Student: The target is a bacterial L-rhamnose mutarotase, an enzyme that interconverts the anomers of rhamnose. Its sequence is: MNRRFGQIIRLKPEGADAYIRYHSAVWKDVLDTIKQCHITNYSIYHKDNILFAYFEYAGNDFEGDMDKMAADPETQKWWAVVKPLMEPIETRNANEFWADMEEIFHLD

The starting binder, a nanobody, is: DVQLVESGGGLVQPGGSLRLSCAASESLSEDDVMAWYRQGPGEQRELVAVIILEGFPSYADSVKGRFTISRDNAKNMVYLLMSNLRPEDTAVYYCNRINEDPWGQGTQVTVSS

Predicted starting complex, target first:
């Protein structure tokens, strides 16, 4: 059973159009790293400068795979581009950029 | 093809300042992600600073607080203001759109007493 993740963050209004445009052509090496870290069914939705991300994790070492992703130079470069356009929400947990959301319903 | 020409490098003492310029041969898209990179002797090229639009910079940890990237889309210019320079900042500095080839000639910055 894949683990499911829902995450939320805001876009800065002045950067929202650019953020959306960049996600129409995410760099191949970034996509490859996401796949190598066992992330699947990854979608990001936008409305009113709010981003909702959904993804599933199909691996067996989540912490290790996330460390591997964070160490990837192309992913770091991609984050240097996209993170300045985003604004973490105030109610996030400590050390979060995207805030994790509680799953309140699931149907297979 | 957009040509990017770096200038403004030179020899400077530790603690000094320099302003690098990057001139584009034709209009850059507002959405182009512009970056400064540097390559020190015997080192791999590293990303130094990124700017998206005119208002969204990001910086490598090694230069944060000392370097400022800025961009003037009307003039097709990108700048890197370097302050409090250190010997480890010695490198050839390159301007480019992120992930683009080929690279220009760069501009040499040498920090030495």
């Amino acid at each position: 059973m894949n683990r499911r993740f829902g995450q939320i963050i805001r876009l800065k209004p002045e950067g929202a159009d650019a953020y959306i445009r960049y996600h129409s052509a995410v760099w191949k090496d970034v996509l490859d790293t996401i796949k190598q870290c066992h992330i699947t069914n990854y979608s990001i939705y936008h409305k009113d400068n709010i981003l909702f991300a959904y993804f599933e994790y199909a691996g067996n070492d989540f912490e290790g795979d996330m460390d591997k992703m964070a160490a990837d130079p192309e992913t770091q470069k991609w984050w240097a581009v996209v993170k300045p356009l985003m604004e973490p929400i105030e109610t996030r947990n400590a050390n979060e950029f995207w805030a994790d959301m509680e799953e309140i319903f699931h149907l297979d | 093809d957009v040509q990017l020409v770096e200038s403004g490098g030179g020899l400077v003492q530790p603690g000094g300042s320099l302003r690098l310029s990057c001139a584009a041969s034709e209009s850059l898209s507002e959405d182009d992600v512009m970056a400064w990179y540097r390559q020190g002797p015997g080192e791999q090229r590293e990303l130094v600073a990124v700017i998206i639009l005119e208002g969204f910079p990001s910086y490598a940890d090694s230069v944060k607080g000392r370097f400022t990237i800025s961009r003037d889309n009307a003039k097709n210019m990108v700048y890197l203001l370097m302050s409090n320079l250190r010997p480890e900042d010695t490198a050839v500095y390159y301007c480019n759109r992120i992930n683009e080839d080929p690279w220009g000639q760069g501009t040499q910055v040498t920090v030495s007493s």

Where does it sit?

Tutor: On a mostly helical surface, including the target's A18, R21, Y22, K77, V81, P84 and L85, with W27 in a loop. Both chains are numbered sequentially, without an antibody scheme. All structures and outcomes here are computed predictions, untested by experiment. Each design edits the best binder so far, called the parent sequence.

Student: How does predicted affinity change with V33I+I52M+N99Y?

Tutor: It falls sharply. In the parent sequence, V33 in CDR1 and I52 in CDR2 rest on the target's Y22 and V81, while N99 in CDR3 touches W27 and hydrogen-bonds to K77. Larger side chains may crowd these spots, but the design has no reliable pose to show which.

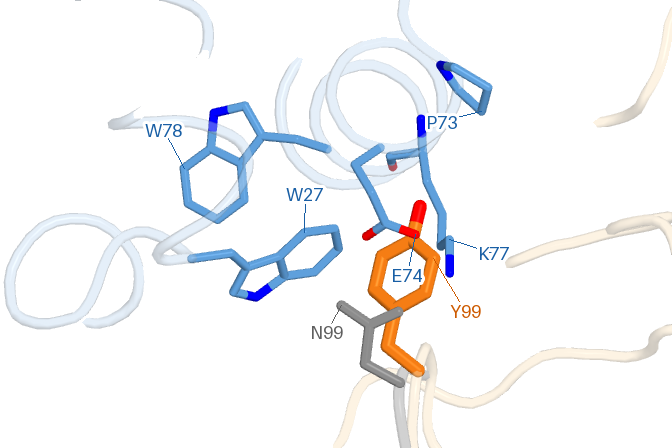
N99Y overlaid on the parent pose near W27, E74 and K77, with the old side chain gray, the new one orange and target residues blue. Throughout, dashed lines are the polar contacts of just the one model drawn; the text counts only contacts that most of the models share.

Student: Characterise the predicted binding of I52T+S58Y.

Tutor: Severely impaired. Threonine offers less hydrophobic surface to the target's Y22, V81 and L85, and tyrosine replaces a small CDR2 serine that hydrogen-bonds to the target's A80 backbone. Either could matter, as the pose becomes uncertain.

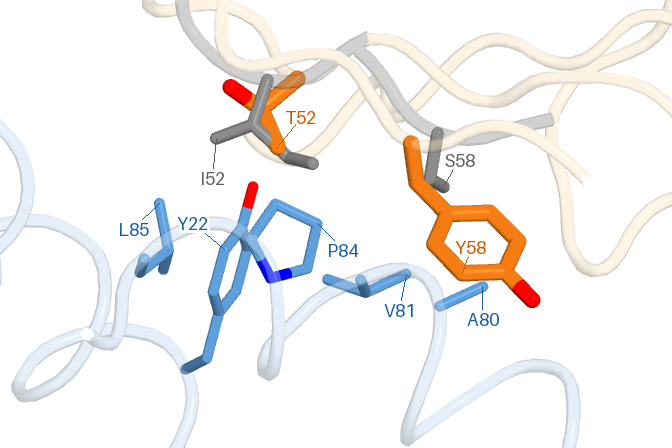
I52T+S58Y beside the target's Y22, A80 and V81.

Student: Does D31Y+V33T+L53I make a weaker binder?

Tutor: Yes, a much weaker one is predicted, with no dependable placement. D31Y removes a CDR1 charge paired with the target's R21, and V33T puts a hydroxyl into a hydrophobic contact. The binder's L53, in CDR2, only grazes the target. The blame can't be divided.

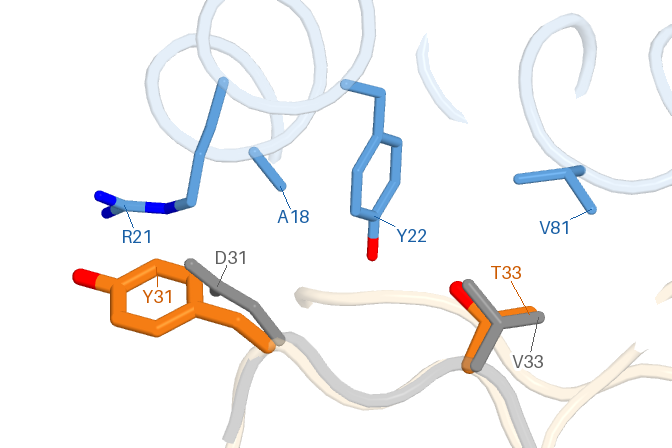
D31Y+V33T overlaid on the parent pose near the target's R21, Y22 and V81.

Student: What does I52N alone do to predicted affinity?

Tutor: It falls. Isoleucine lies against the target's Y22, V81 and L85, and a polar amide presumably replaces that packing poorly in this parent sequence. The new pose is too uncertain to check.

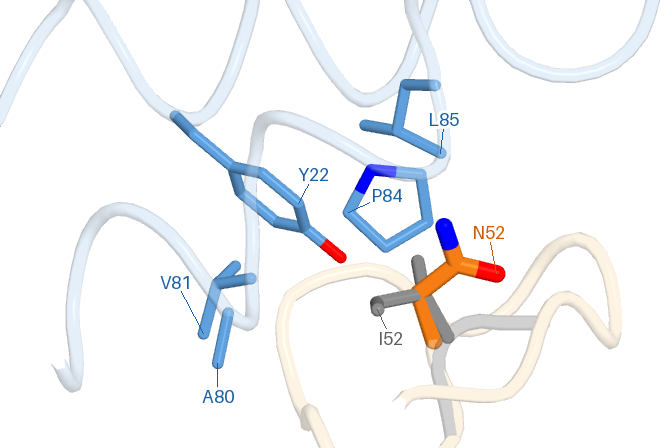
I52N overlaid on the parent pose near the target's Y22, V81 and L85.

Student: What is the binding outcome of P57T?

Tutor: Improved predicted binding, so this becomes the parent sequence. Either residue at this CDR2 position only brushes the target's P84. Elsewhere, the binder's I52 gains P84 and N99 gains a hydrogen bond to E74, while D31 loses its packing on R21 and backbone bond to Y22. Removing proline may let the loop settle differently.

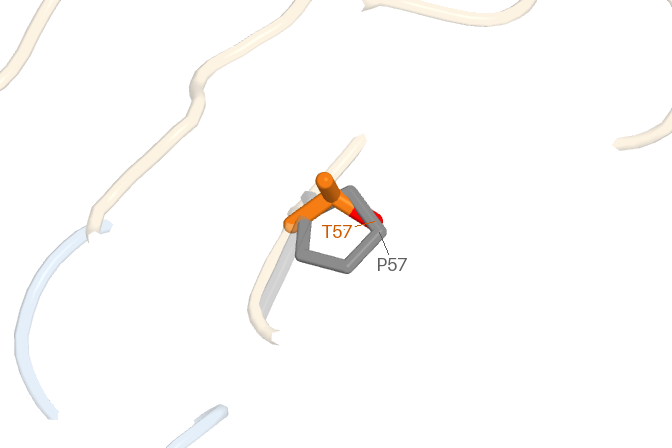
P57T, with no target residue near enough to draw.

Student: Does F56Y+T57S+I98L weaken binding?

Tutor: Yes, greatly, in the prediction. The binder's F56, in CDR2, covers the target's K12, E14, G15, P84 and L85, and I98 in CDR3 meets W27, K77 and V81. The edits look conservative but may disturb both patches, and no credible pose emerges.

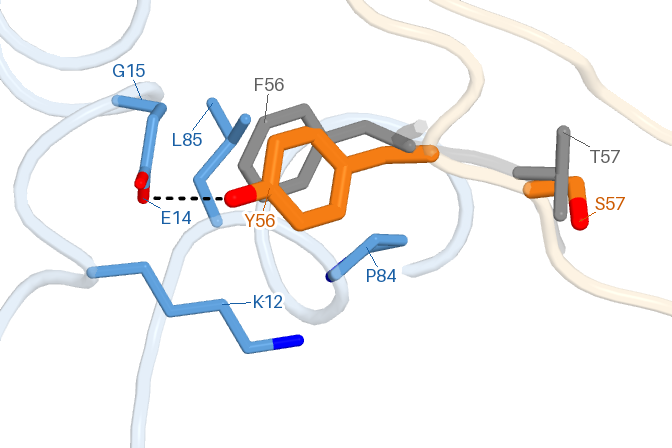
F56Y+T57S near the target's E14, G15, P84 and L85.

Student: Describe the predicted affinity after V33D+T57V+N99S.

Tutor: It drops steeply, and the binder's position is unresolved. Aspartate brings a charge against the target's hydrophobic V81, while serine may be too short for the hydrogen bonds N99 makes to the target's E74 and K77. Neither explanation is isolated from the other, or from T57V.

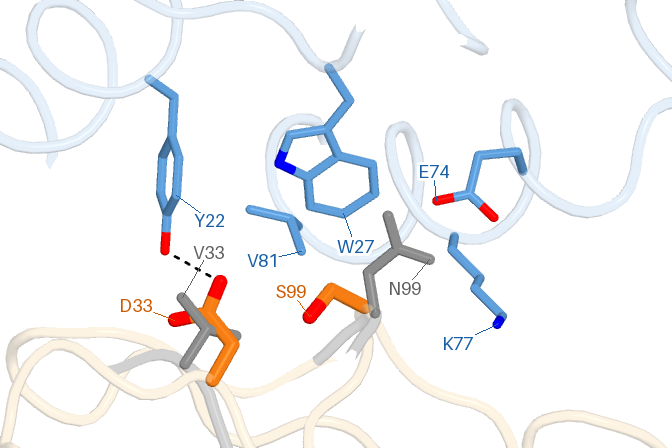
V33D+N99S near the target's W27, E74, K77 and V81.

Student: Characterise the outcome of F56K.

Tutor: Badly impaired predicted binding, without a trustworthy pose. Lysine might pair with the target's E14, but K12 is also close, and a flexible, charged chain probably can't replace the ring on P84 and L85.

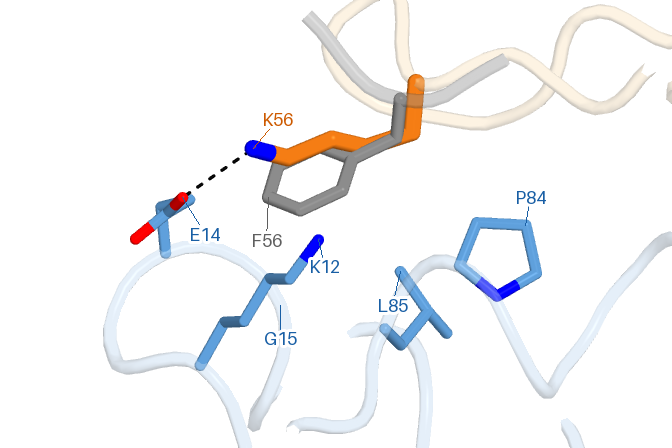
F56K near the target's K12, E14, P84 and L85.

Student: Is V33I+I52V a weaker binder?

Tutor: No, it is predicted to be stronger, and both edits carry forward. The binder's I33 reaches the target's Y22 as well as V81, whereas the parent's V33 reaches just V81. V52 keeps Y22 and V81 but gives up P84. Growing one side chain while shrinking the other may fit this shared patch better.

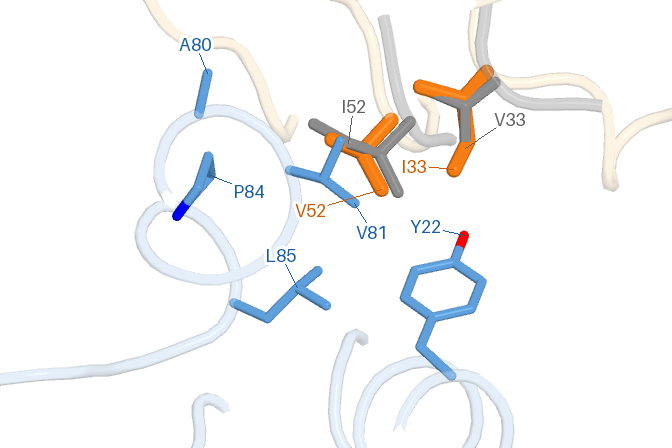
V33I+I52V beside the target's Y22, V81 and P84.

Student: How does predicted affinity respond to F56I?

Tutor: It holds about steady, and the parent sequence keeps F56. Isoleucine loses the target's K12 and G15 but retains E14, P84 and L85, while the binder's I98 picks up V81. Hydrophobic cover here seems to matter more than aromaticity.

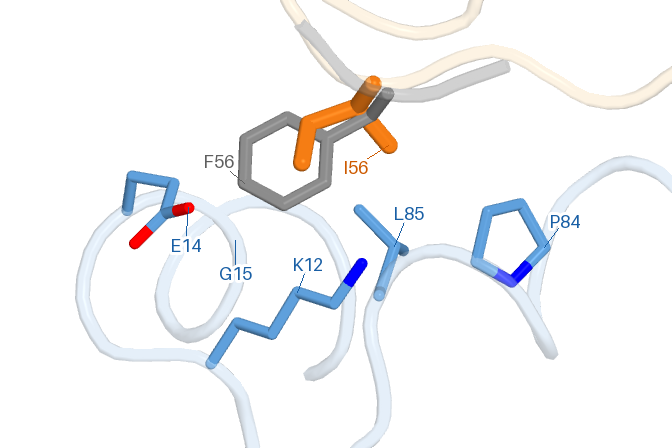
F56I beside the target's E14, P84 and L85.

Student: What binding outcome follows D31Y+T57N?

Tutor: Impaired predicted binding. Tyrosine lies against the target's A18 and R21 and makes a backbone hydrogen bond to Y22, but the salt bridge to R21 is gone. The binder's residue 57 still only skims P84. The lost charge pair is the likelier cause, though the edits come together.

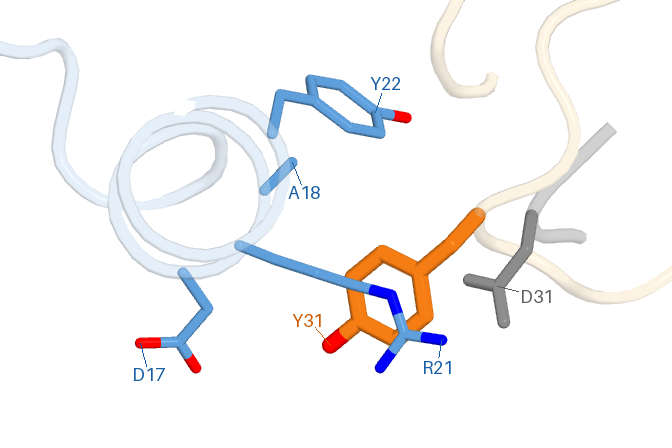
D31Y beside the target's A18, R21 and Y22.

Student: Does I33Y+L53I weaken the binder?

Tutor: Yes, predicted binding is far weaker, with no clear pose. Tyrosine may be too bulky where I33 meets the target's Y22 and V81. L53I alters only a glancing contact, but can't be excluded.

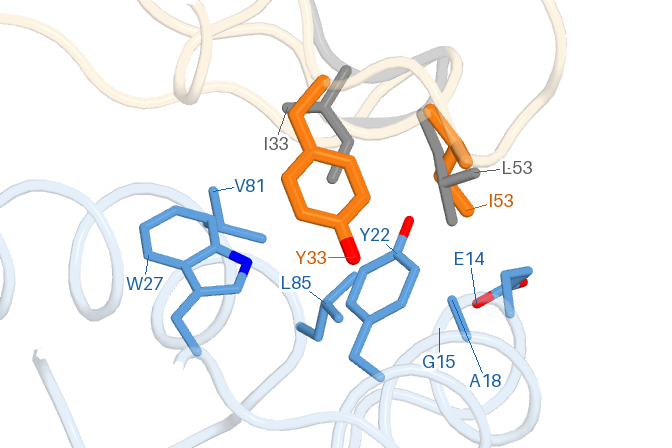
I33Y+L53I near the target's A18, Y22, V81 and L85.

Student: Describe the predicted affinity change with L53R+S58K+N99F.

Tutor: A large fall. Lysine replaces the small serine against the target's A80, phenylalanine can't form the hydrogen bonds to the target's E74 and K77, and arginine adds charge at the rim. Without a settled pose, these remain possibilities.

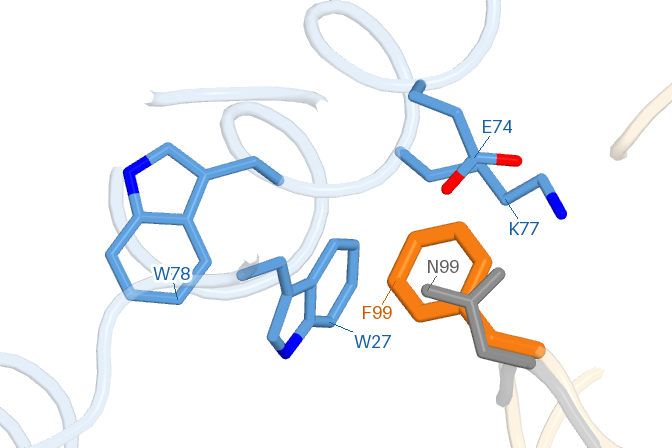
N99F overlaid on the parent pose near the target's W27, E74 and K77.

Student: How would you characterise N99G?

Tutor: Predicted binding is impaired. Glycine has no side chain to rest on the target's W27 or bond to E74 and K77, and makes no lasting contact. The binder's I98 gains V81, apparently too little to compensate.

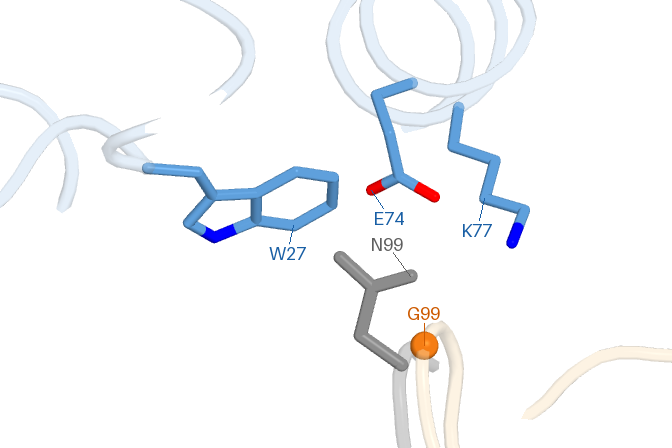
N99G near the target's W27, E74 and K77.

Student: Does V52N+L53F+N99H give a weaker binder?

Tutor: No, a stronger one is predicted, and it becomes the parent sequence. N52 trades packing on the target's Y22 and V81 for a hydrogen bond to Y22. F53 makes no steady contact, and H99 keeps W27 but loses the bonds to E74 and K77. Elsewhere, the binder's E54 forms a salt bridge with R21, framework Y37 meets K77, and I98 reaches V81. No edit can claim the credit alone. Asparagine at 52 hurts in the starting binder, so its value probably depends on its neighbours.

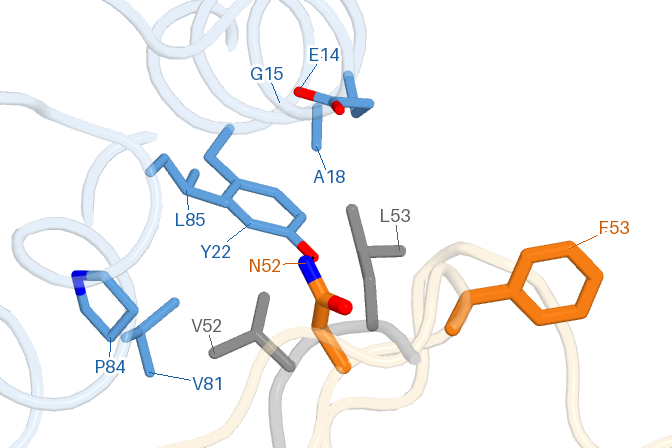
V52N+L53F near the target's A18, Y22, V81 and L85.

Student: What happens to predicted affinity with F56Y alone?

Tutor: It falls a long way. Tyrosine keeps the packing on the target's E14, G15, P84 and L85 and even adds a hydrogen bond to the G15 backbone. These contacts don't explain the loss. Perhaps accommodating the hydroxyl costs more than the bond returns.

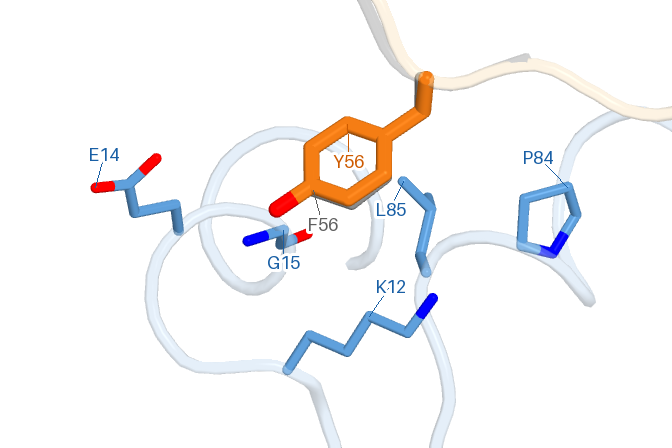
F56Y beside the target's E14, G15, P84 and L85.

Student: Characterise the predicted binding of N52I+I98L+H99G.

Tutor: Heavily impaired. I52 swaps the hydrogen bond to the target's Y22 for packing on Y22, V81 and P84, and the binder's F53 gains A18 and L85. But L98 keeps only W27, and G99 merely grazes K77. The binder's Y37 also loses K77, E54 loses R21, and F56 loses P84. These scattered losses seem to outweigh the gains.

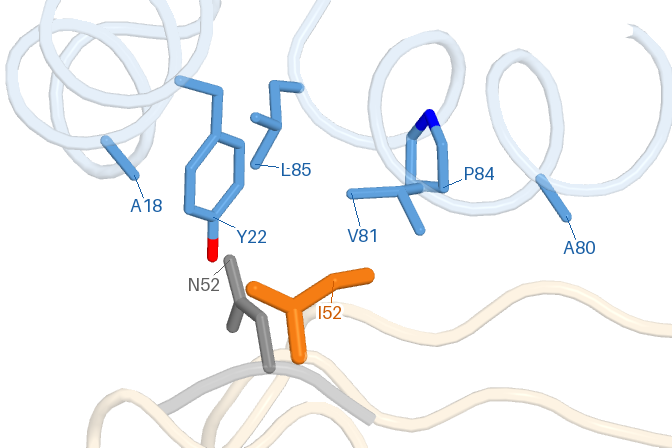
N52I beside the target's Y22, V81 and P84.

Student: Is binding weaker with E54Y?

Tutor: Yes, it is predicted to be much weaker, and the pose is no longer reliable. This CDR2 glutamate pairs with the target's R21, which a bulky, neutral tyrosine can't do. That suggests the charge pair matters.

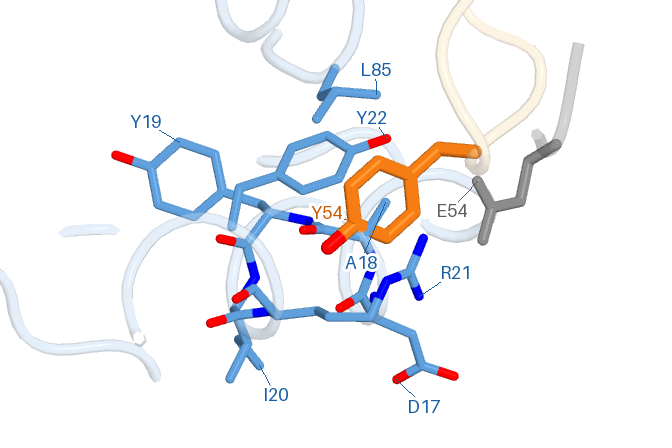
E54Y overlaid on the parent pose near the target's A18, R21 and Y22.

Student: Which design is best overall?

Tutor: The one carrying V33I+I52N+L53F+P57T+N99H relative to the start. It is predicted to bind far better, with a confidently modelled interface. Its sequence is: DVQLVESGGGLVQPGGSLRLSCAASESLSEDDIMAWYRQGPGEQRELVAVINFEGFTSYADSVKGRFTISRDNAKNMVYLLMSNLRPEDTAVYYCNRIHEDPWGQGTQVTVSS

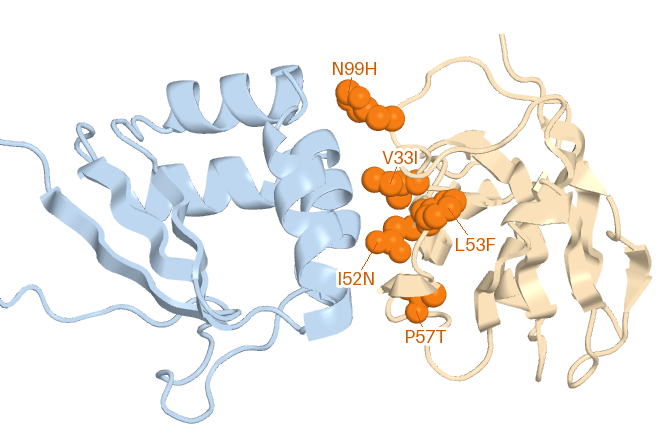
The final complex, with the target pale blue, the binder pale orange and side chains that differ from the start as orange spheres.

Student: What does this target want from a binder?

Tutor: The predictions favor acidic side chains at binder positions 31 and 54, facing the target's R21. They favor isoleucine at 33 on Y22 and V81, and phenylalanine or isoleucine at 56 over P84 and L85. The best design also has I98 and H99 on the target's W27, framework Y37 and L47 against K77, and a small serine at 58 beside A80. Position 52 meets Y22 through either packing or a hydrogen bond, depending on its surroundings, and threonine is favored over proline at 57.

Single edits argue against lysine or tyrosine at 56, tyrosine at 54 and glycine at 99. Combined edits suggest, less firmly, avoiding polar or bulky residues at 33, large ones at 58, leucine at 98 and loss of the charge at 31.